Engineer: The surface this minibinder covers is a largely hydrophobic stretch of helices and a loop, edged with charged residues, on a bacterial TetR family transcriptional regulator.

Target: MEAFQRQQFDLLLMMATERFVERIVERCAGPESALTRLRADPQGEGIWLDRFVTAIFQDFLLDNPAGACFVLQALSGRALPSPPAGKIEAMLQTMARQAFAELLLLRSEEALEQMIGYS

Starting binder: SKARVIIIIKNFEKLKEEFKEEFKEEIDEEEDEEEDEEELERENEIFEETIEAFEKAIEWLRKTYLR

Co-folded model of the target and the binder:
Amino acid sequence: MEAFQRQQFDLLLMMATERFVERIVERCAGPESALTRLRADPQGEGIWLDRFVTAIFQDFLLDNPAGACFVLQALSGRALPSPPAGKIEAMLQTMARQAFAELLLLRSEEALEQMIGYS
Amino acid sequence: SKARVIIIIKNFEKLKEEFKEEFKEEIDEEEDEEEDEEELERENEIFEETIEAFEKAIEWLRKTYLR
Repeated sequence: MEAFQRQQFDLLLMMATERFVERIVERCAGPESALTRLRADPQGEGIWLDRFVTAIFQDFLLDNPAGACFVLQALSGRALPSPPAGKIEAMLQTMARQAFAELLLLRSEEALEQMIGYS
Repeated sequence: SKARVIIIIKNFEKLKEEFKEEFKEEIDEEEDEEEDEEELERENEIFEETIEAFEKAIEWLRKTYLR
């Protein structure tokens, strides 16, 4: 796996995690409440995960084949050819968004635990 | 947590298997429609890299969080 591509993805994921944690801490009125809600809802429906991931993908121009490729290339460490428009493209985008969302939840849980002193 | 990592791994395996199934159906349809050989080859390359990406991500999660 190429360390450079993974490093760029890790930076994006770190920035997204900081934004997401800040948002849910504010809306849940504290990091303890946020962590409790995150653990009780693995799909993140009660912490606005889907809307947040959509906004991140829009803000960083990932709502397209290049964005799906960026995520998948970071995970594999290899370049991907550009997919043709259509069903394959849509499947790749769905997979990329889901993978990003799952990693975002993991990193957010870790960040919240660190904020409240769990070790 | 380890529990969340186990869930993520299961979800990644599920996505990988769903992608294999959907991709095979799509390629079968394109072969019936006499799609461009160059395009089909490109799509097969995307398939292989996508599967590898999910397998590497799963391996990384296990090594990093479940060790």

Analyst: Substitutions are in the two-helix binder, and the residues they touch are the target's. All structures and outcomes here are computed, not measured.

Engineer: Round one makes I to L at position 8, E to Y at position 22 and A to I at position 53. I8 touches E102 and L106, E22 meets M91, and A53 meets L75 and S76. What happens?

Analyst: Predicted affinity decreases sharply. No reliable pose emerges to show which substitution is responsible.

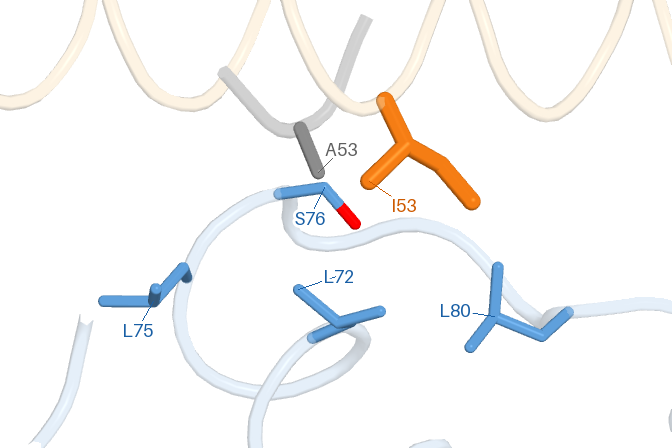
A to I at position 53 near target L75 and S76, with the old side chain gray, the new orange and target residues blue. Each close-up shows one of several predicted models, with close polar atoms joined by dashes; only those that persist from model to model count as bonds in the text.

Engineer: And S to K at position 1, where serine hydrogen-bonds to E109?

Analyst: Computed binding goes down. Lysine might seem suited to this acidic patch, but the pose is too uncertain to explain the loss.

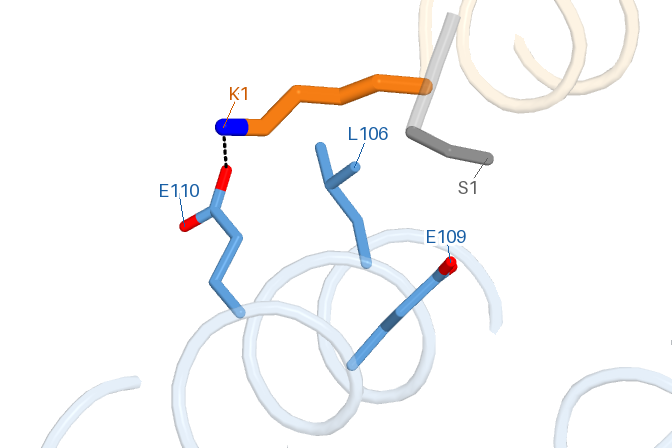
S to K at position 1, near target E109 and E110.

Engineer: What about E to W at position 49? Glutamate touches L80 and salt-bridges R78.

Analyst: Predicted affinity increases greatly, making this the incumbent. Tryptophan lies against L72, Q73, S76 and the loop from R78 to P81, hydrogen-bonding to S76 and the loop backbone. Covering that much surface probably outweighs the lost salt bridge.

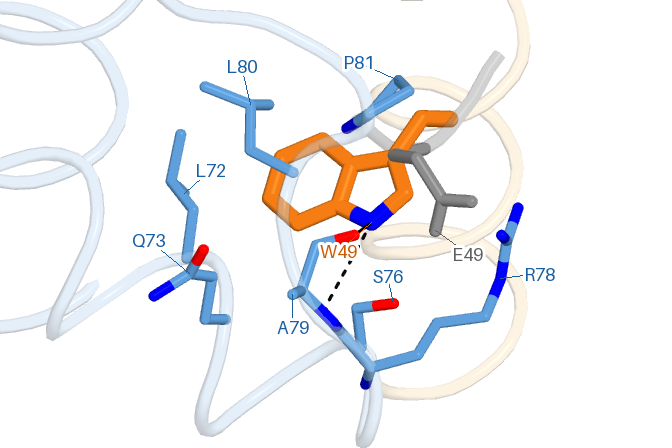
E to W at position 49, beside target R78 through P81.

Engineer: Next come I to R at position 8, L to Y at position 15 and R to V at position 42. I8 touches E102 and L106, L15 meets Q98, and R42 meets S82.

Analyst: Computed binding holds level, so the incumbent stays. R8 salt-bridges E102 and Y15 hydrogen-bonds to it, but binder S1 loses its bonds to E109. Gains and losses may cancel.

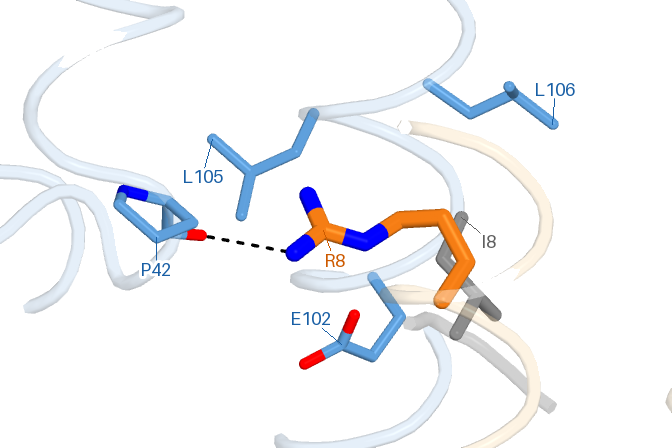
I to R at position 8, near target E102 and L106.

Engineer: Round five makes R to Y at position 4, W to F at position 49 and W to E at position 60. R4 bonds to E109 and the L38 and P42 backbones, W49 lines the loop, and W60 grazes R107.

Analyst: It comes out ahead in the prediction, and all three carry forward. Y4 rests against L38, R39, L105 and E109, while E60 salt-bridges R6. F49 keeps tryptophan's neighbors without its hydrogen bonds, suggesting ring packing is what counts there. No single substitution can take the credit.

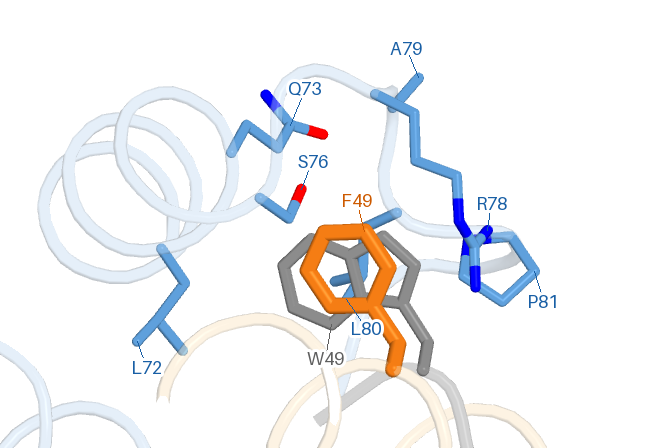
W to F at position 49, near target L72, S76 and L80.

Engineer: Now K to V at position 16, E to W at position 26 and A to N at position 53? K16 grazes M95, E26 touches K87, and A53 touches S76.

Analyst: Computed binding goes down steeply. V16 loses contact, W26 adds I88 and M91, and N53 hydrogen-bonds to S76. Binder F49 loses L72 and Q73, perhaps crowded by the asparagine.

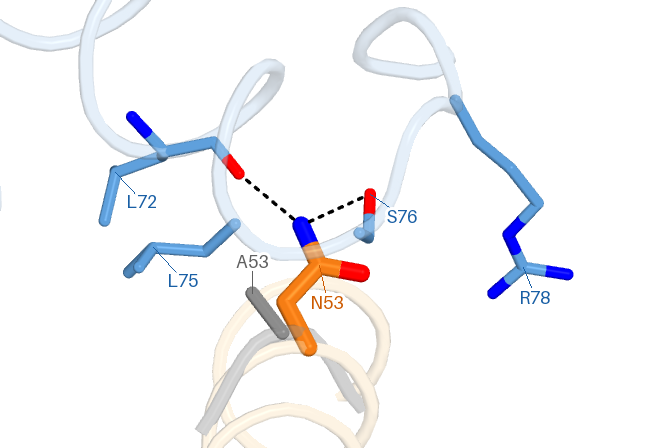
A to N at position 53, near target L72 and S76.

Engineer: What of F to E at position 49, where the ring touches L72, Q73, S76 and the loop?

Analyst: It comes out far behind in the prediction, without a dependable pose. This isolated reversal suggests the ring is an anchor.

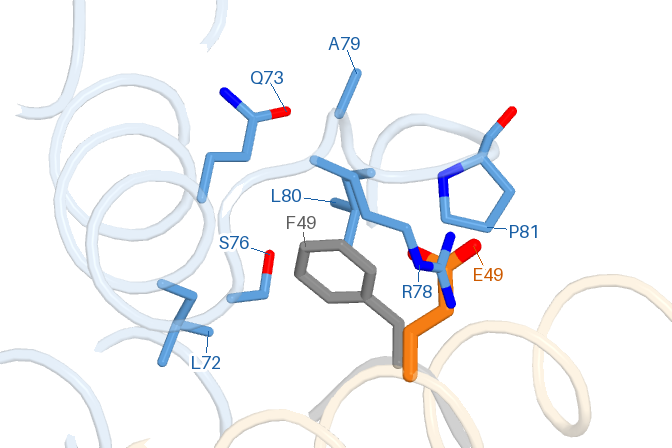
F to E at position 49, overlaid on the earlier pose beside target R78 through P81.

Engineer: Take S to R at position 1, T to F at position 50 and K to L at position 56. S1 bonds to E109 and E113, T50 touches L92, and K56 bonds to the S76 backbone.

Analyst: Predicted affinity decreases greatly. R1 salt-bridges E110 and E113, F50 reaches C69 and L72, and L56 meets S76 and R78. However, the binder shifts, and its Y4 loses R39 and E109. Bulk at 50 may force that movement.

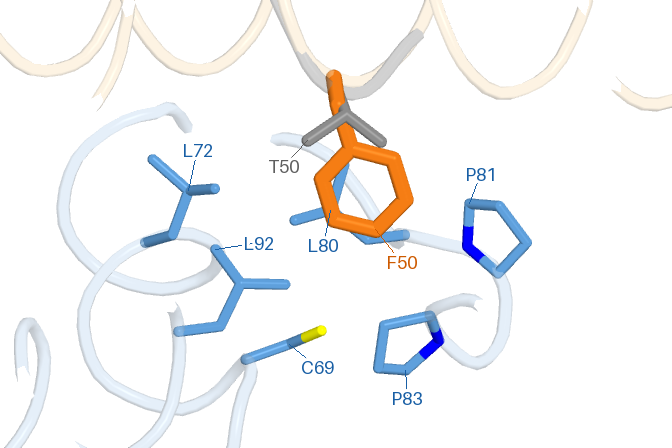
T to F at position 50 near target L72 and L92, with the old binder overlaid on the new pose.

Engineer: Round nine makes N to L at position 11, F to L at position 12 and A to S at position 53. N11 hydrogen-bonds to E102, F12 touches A99, E102 and L103, and A53 meets S76.

Analyst: Computed binding goes down. L11 cannot keep the hydrogen bond and L12 loses L103, while S53 bonds to the L72 backbone. Any of them could contribute.

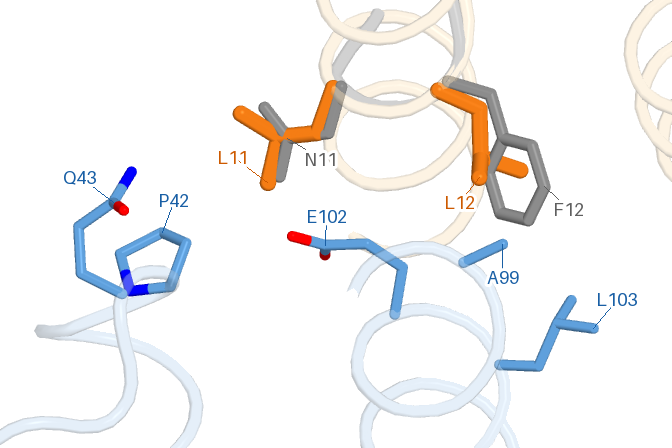
N to L at position 11 and F to L at position 12, near target E102 and L103.

Engineer: And E to W at position 26 alone, where glutamate touches K87?

Analyst: Predicted affinity is about unchanged, despite added contact with I88 and M91. That points to the other substitutions for round six's loss.

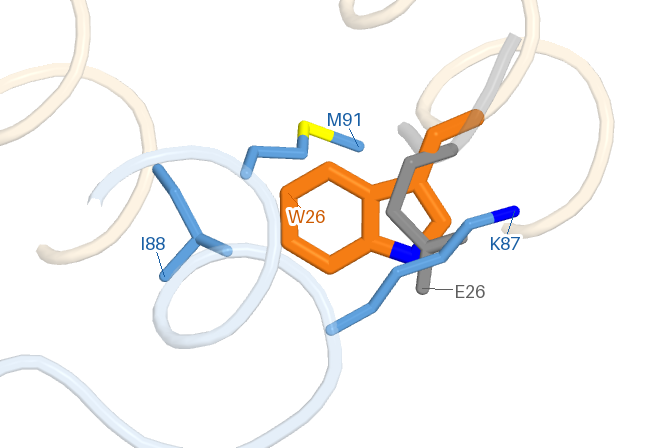
E to W at position 26, near target K87, I88 and M91.

Engineer: How about E to K at position 52, where glutamate salt-bridges R78?

Analyst: Computed binding holds steady. Lysine finds no lasting partner, so the bridge seems dispensable.

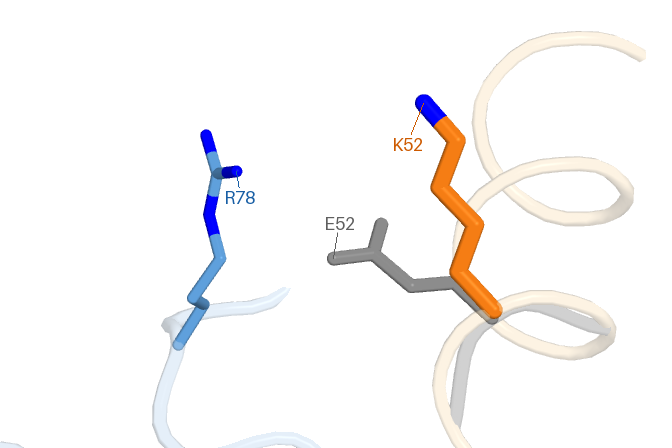
E to K at position 52, near target R78.

Engineer: Then V to M at position 5, F to E at position 12 and A to Y at position 53? V5 touches L106, F12 covers A99, E102 and L103, and A53 meets S76.

Analyst: The prediction puts it far behind, with no trustworthy pose. Glutamate might repel target E102, or tyrosine might not fit.

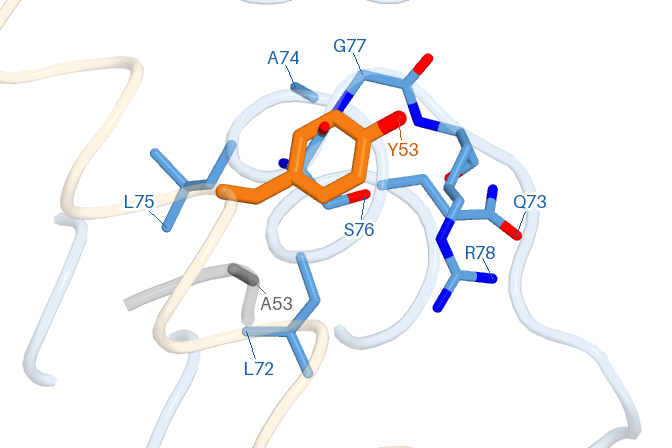
A to Y at position 53, overlaid on the earlier pose beside target L72 through R78.

Engineer: Consider I to V at position 8, F to V at position 23 and T to A at position 50. I8 touches E102 and L106, F23 meets I88 and M91, and T50 meets L92.

Analyst: Predicted affinity decreases. V8 keeps both partners, V23 loses M91, and A50 only brushes L72 and L92. Shrinking all three may loosen the packing.

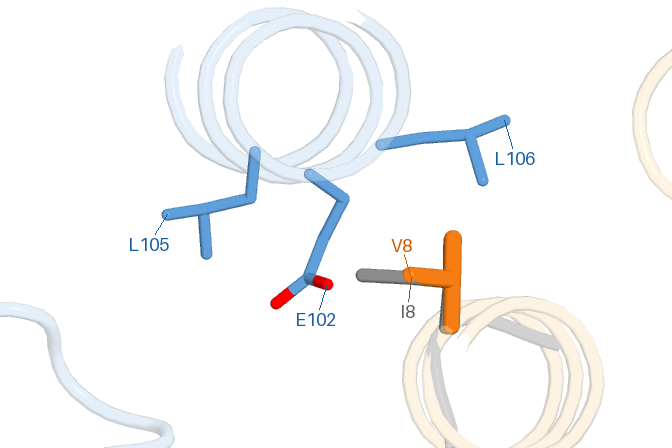
I to V at position 8, near target E102 and L106.

Engineer: Round fourteen makes V to M at position 5, A to S at position 53 and F to M at position 54. V5 touches L106, A53 meets S76, and F54 covers M95 and A99.

Analyst: This comes out behind in the prediction. M5 keeps L106 and S53 bonds to the L72 backbone, but M54 loses A99, and binder Y65 loses L106 and E110. Those losses may explain it.

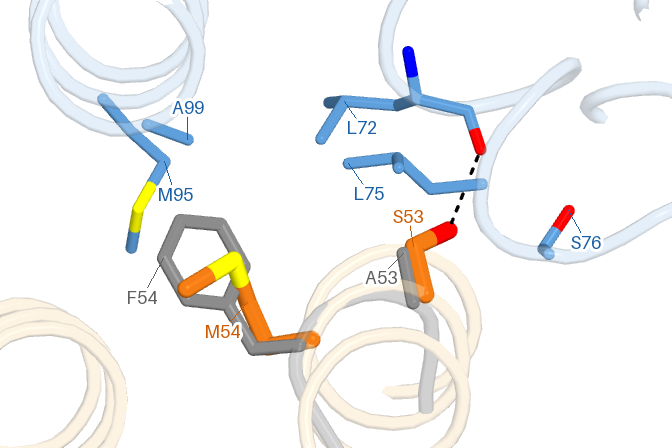
A to S at position 53 and F to M at position 54, near target S76 and M95.

Engineer: What about L to K at position 15, E to D at position 22 and F to V at position 23? L15 touches Q98, E22 meets M91, and F23 meets I88 and M91.

Analyst: Computed binding hardly moves. K15 adds M95, while D22 and V23 just graze M91. Binder F47 picks up I88 and M91, possibly compensating.

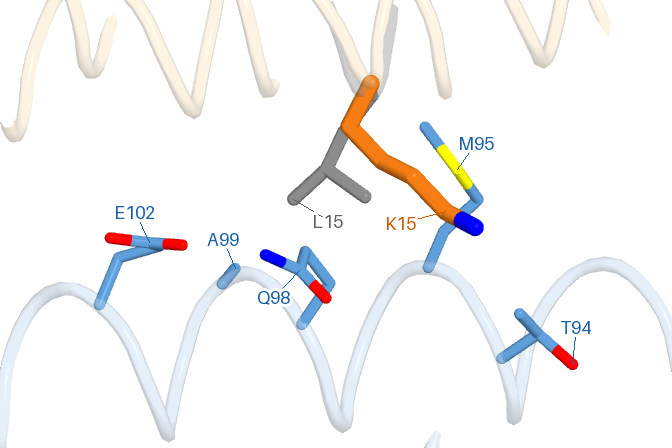
L to K at position 15, near target M95 and Q98.

Engineer: And F to L at position 12 alone, where the ring touches A99, E102 and L103?

Analyst: The prediction is roughly a tie. L12 loses L103, which binder L61 takes up. Leucine apparently suffices, pointing to position 11 or 53 in round nine.

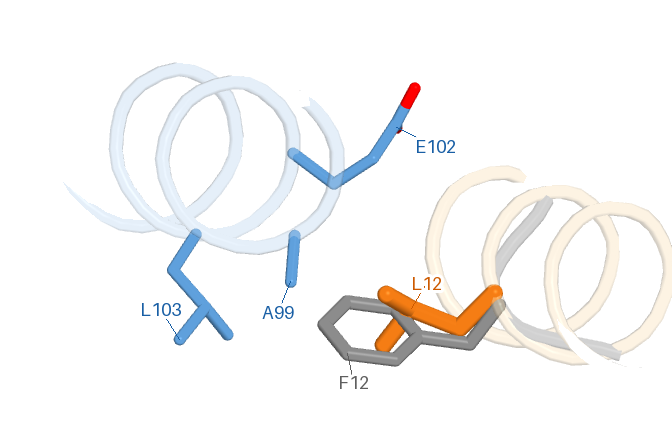
F to L at position 12, near target A99, E102 and L103.

Engineer: Next are S to M at position 1, E to I at position 26 and T to A at position 50. S1 bonds to E109 and E113, E26 touches K87, and T50 touches L92.

Analyst: Predicted affinity stays similar. M1 keeps the backbone bond to E113 and meets L106 and E110, I26 adds M91, and A50 touches M95. Neither hydroxyl appears essential.

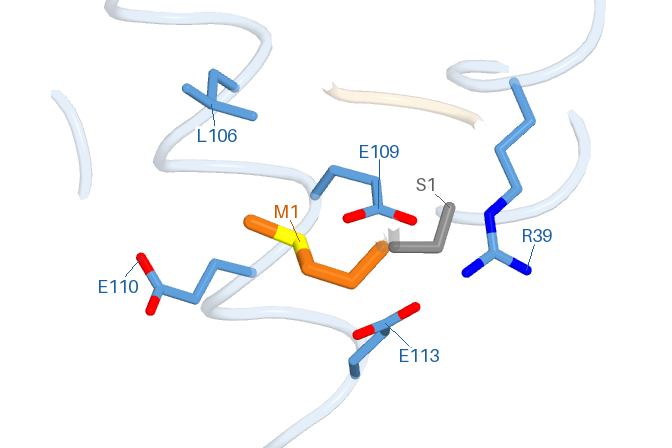
S to M at position 1, near target L106, E110 and E113.

Engineer: Now L to I at position 15, E to R at position 43 and F to E at position 49? L15 touches Q98, E43 meets I88, and F49 lines the loop.

Analyst: Computed binding goes down sharply. The binder shifts, I15 meets M95, R43 loses contact, and E49 only skims L80 and P81. Given round seven, the missing ring is the likeliest cause.

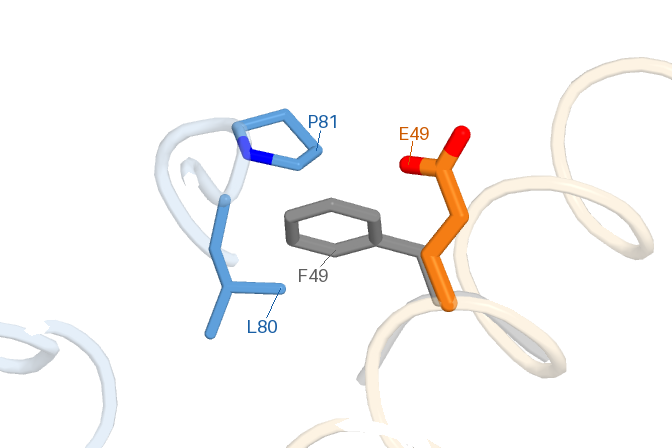
F to E at position 49 near target L80 and P81, with the old binder overlaid on the new pose.

Engineer: What of F to N at position 19, where phenylalanine covers M91, L92 and M95?

Analyst: Predicted affinity is essentially unchanged. N19 keeps M95 and hydrogen-bonds to Q98, perhaps offsetting the lost packing.

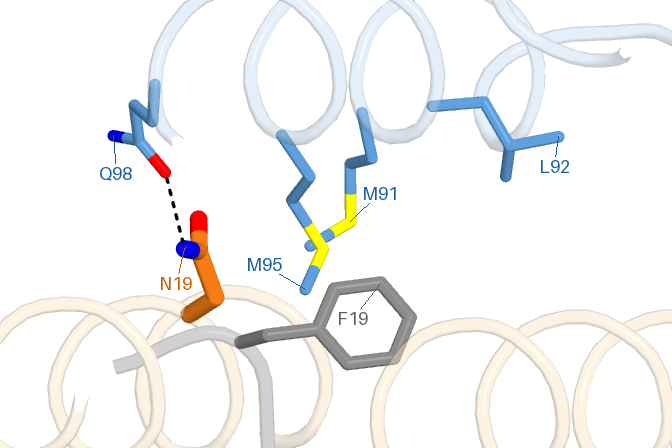
F to N at position 19, near target M95 and Q98.

Engineer: Which design is best overall?

Analyst: The round-five incumbent, far ahead of the start in the prediction, carrying Y4, F49 and E60: SKAYVIIIIKNFEKLKEEFKEEFKEEIDEEEDEEEDEEELERENEIFEFTIEAFEKAIEELRKTYLR

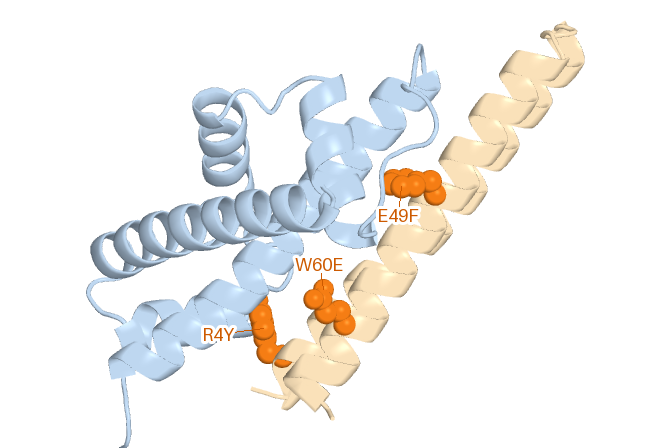
The final complex, with the target pale blue, the binder pale orange and changed side chains as orange spheres.

Engineer: So what does this target want?

Analyst: The predictions chiefly favor an aromatic ring at binder position 49, against target L72, Q73, S76 and the adjoining loop. Binder Y4 against L38 and L105, and E60 opposite R6, are favored as part of a group. Hydrophobic residues at binder positions 8, 12 and 54 cover the target helix from M95 to L106 and seem worth keeping, while 19, 26 and 52 tolerate change.

The predictions disfavor glutamate at 49, positive charge at 1 and possibly bulk at 50. Alanine looks safest at 53, since every larger replacement loses, though always alongside other substitutions.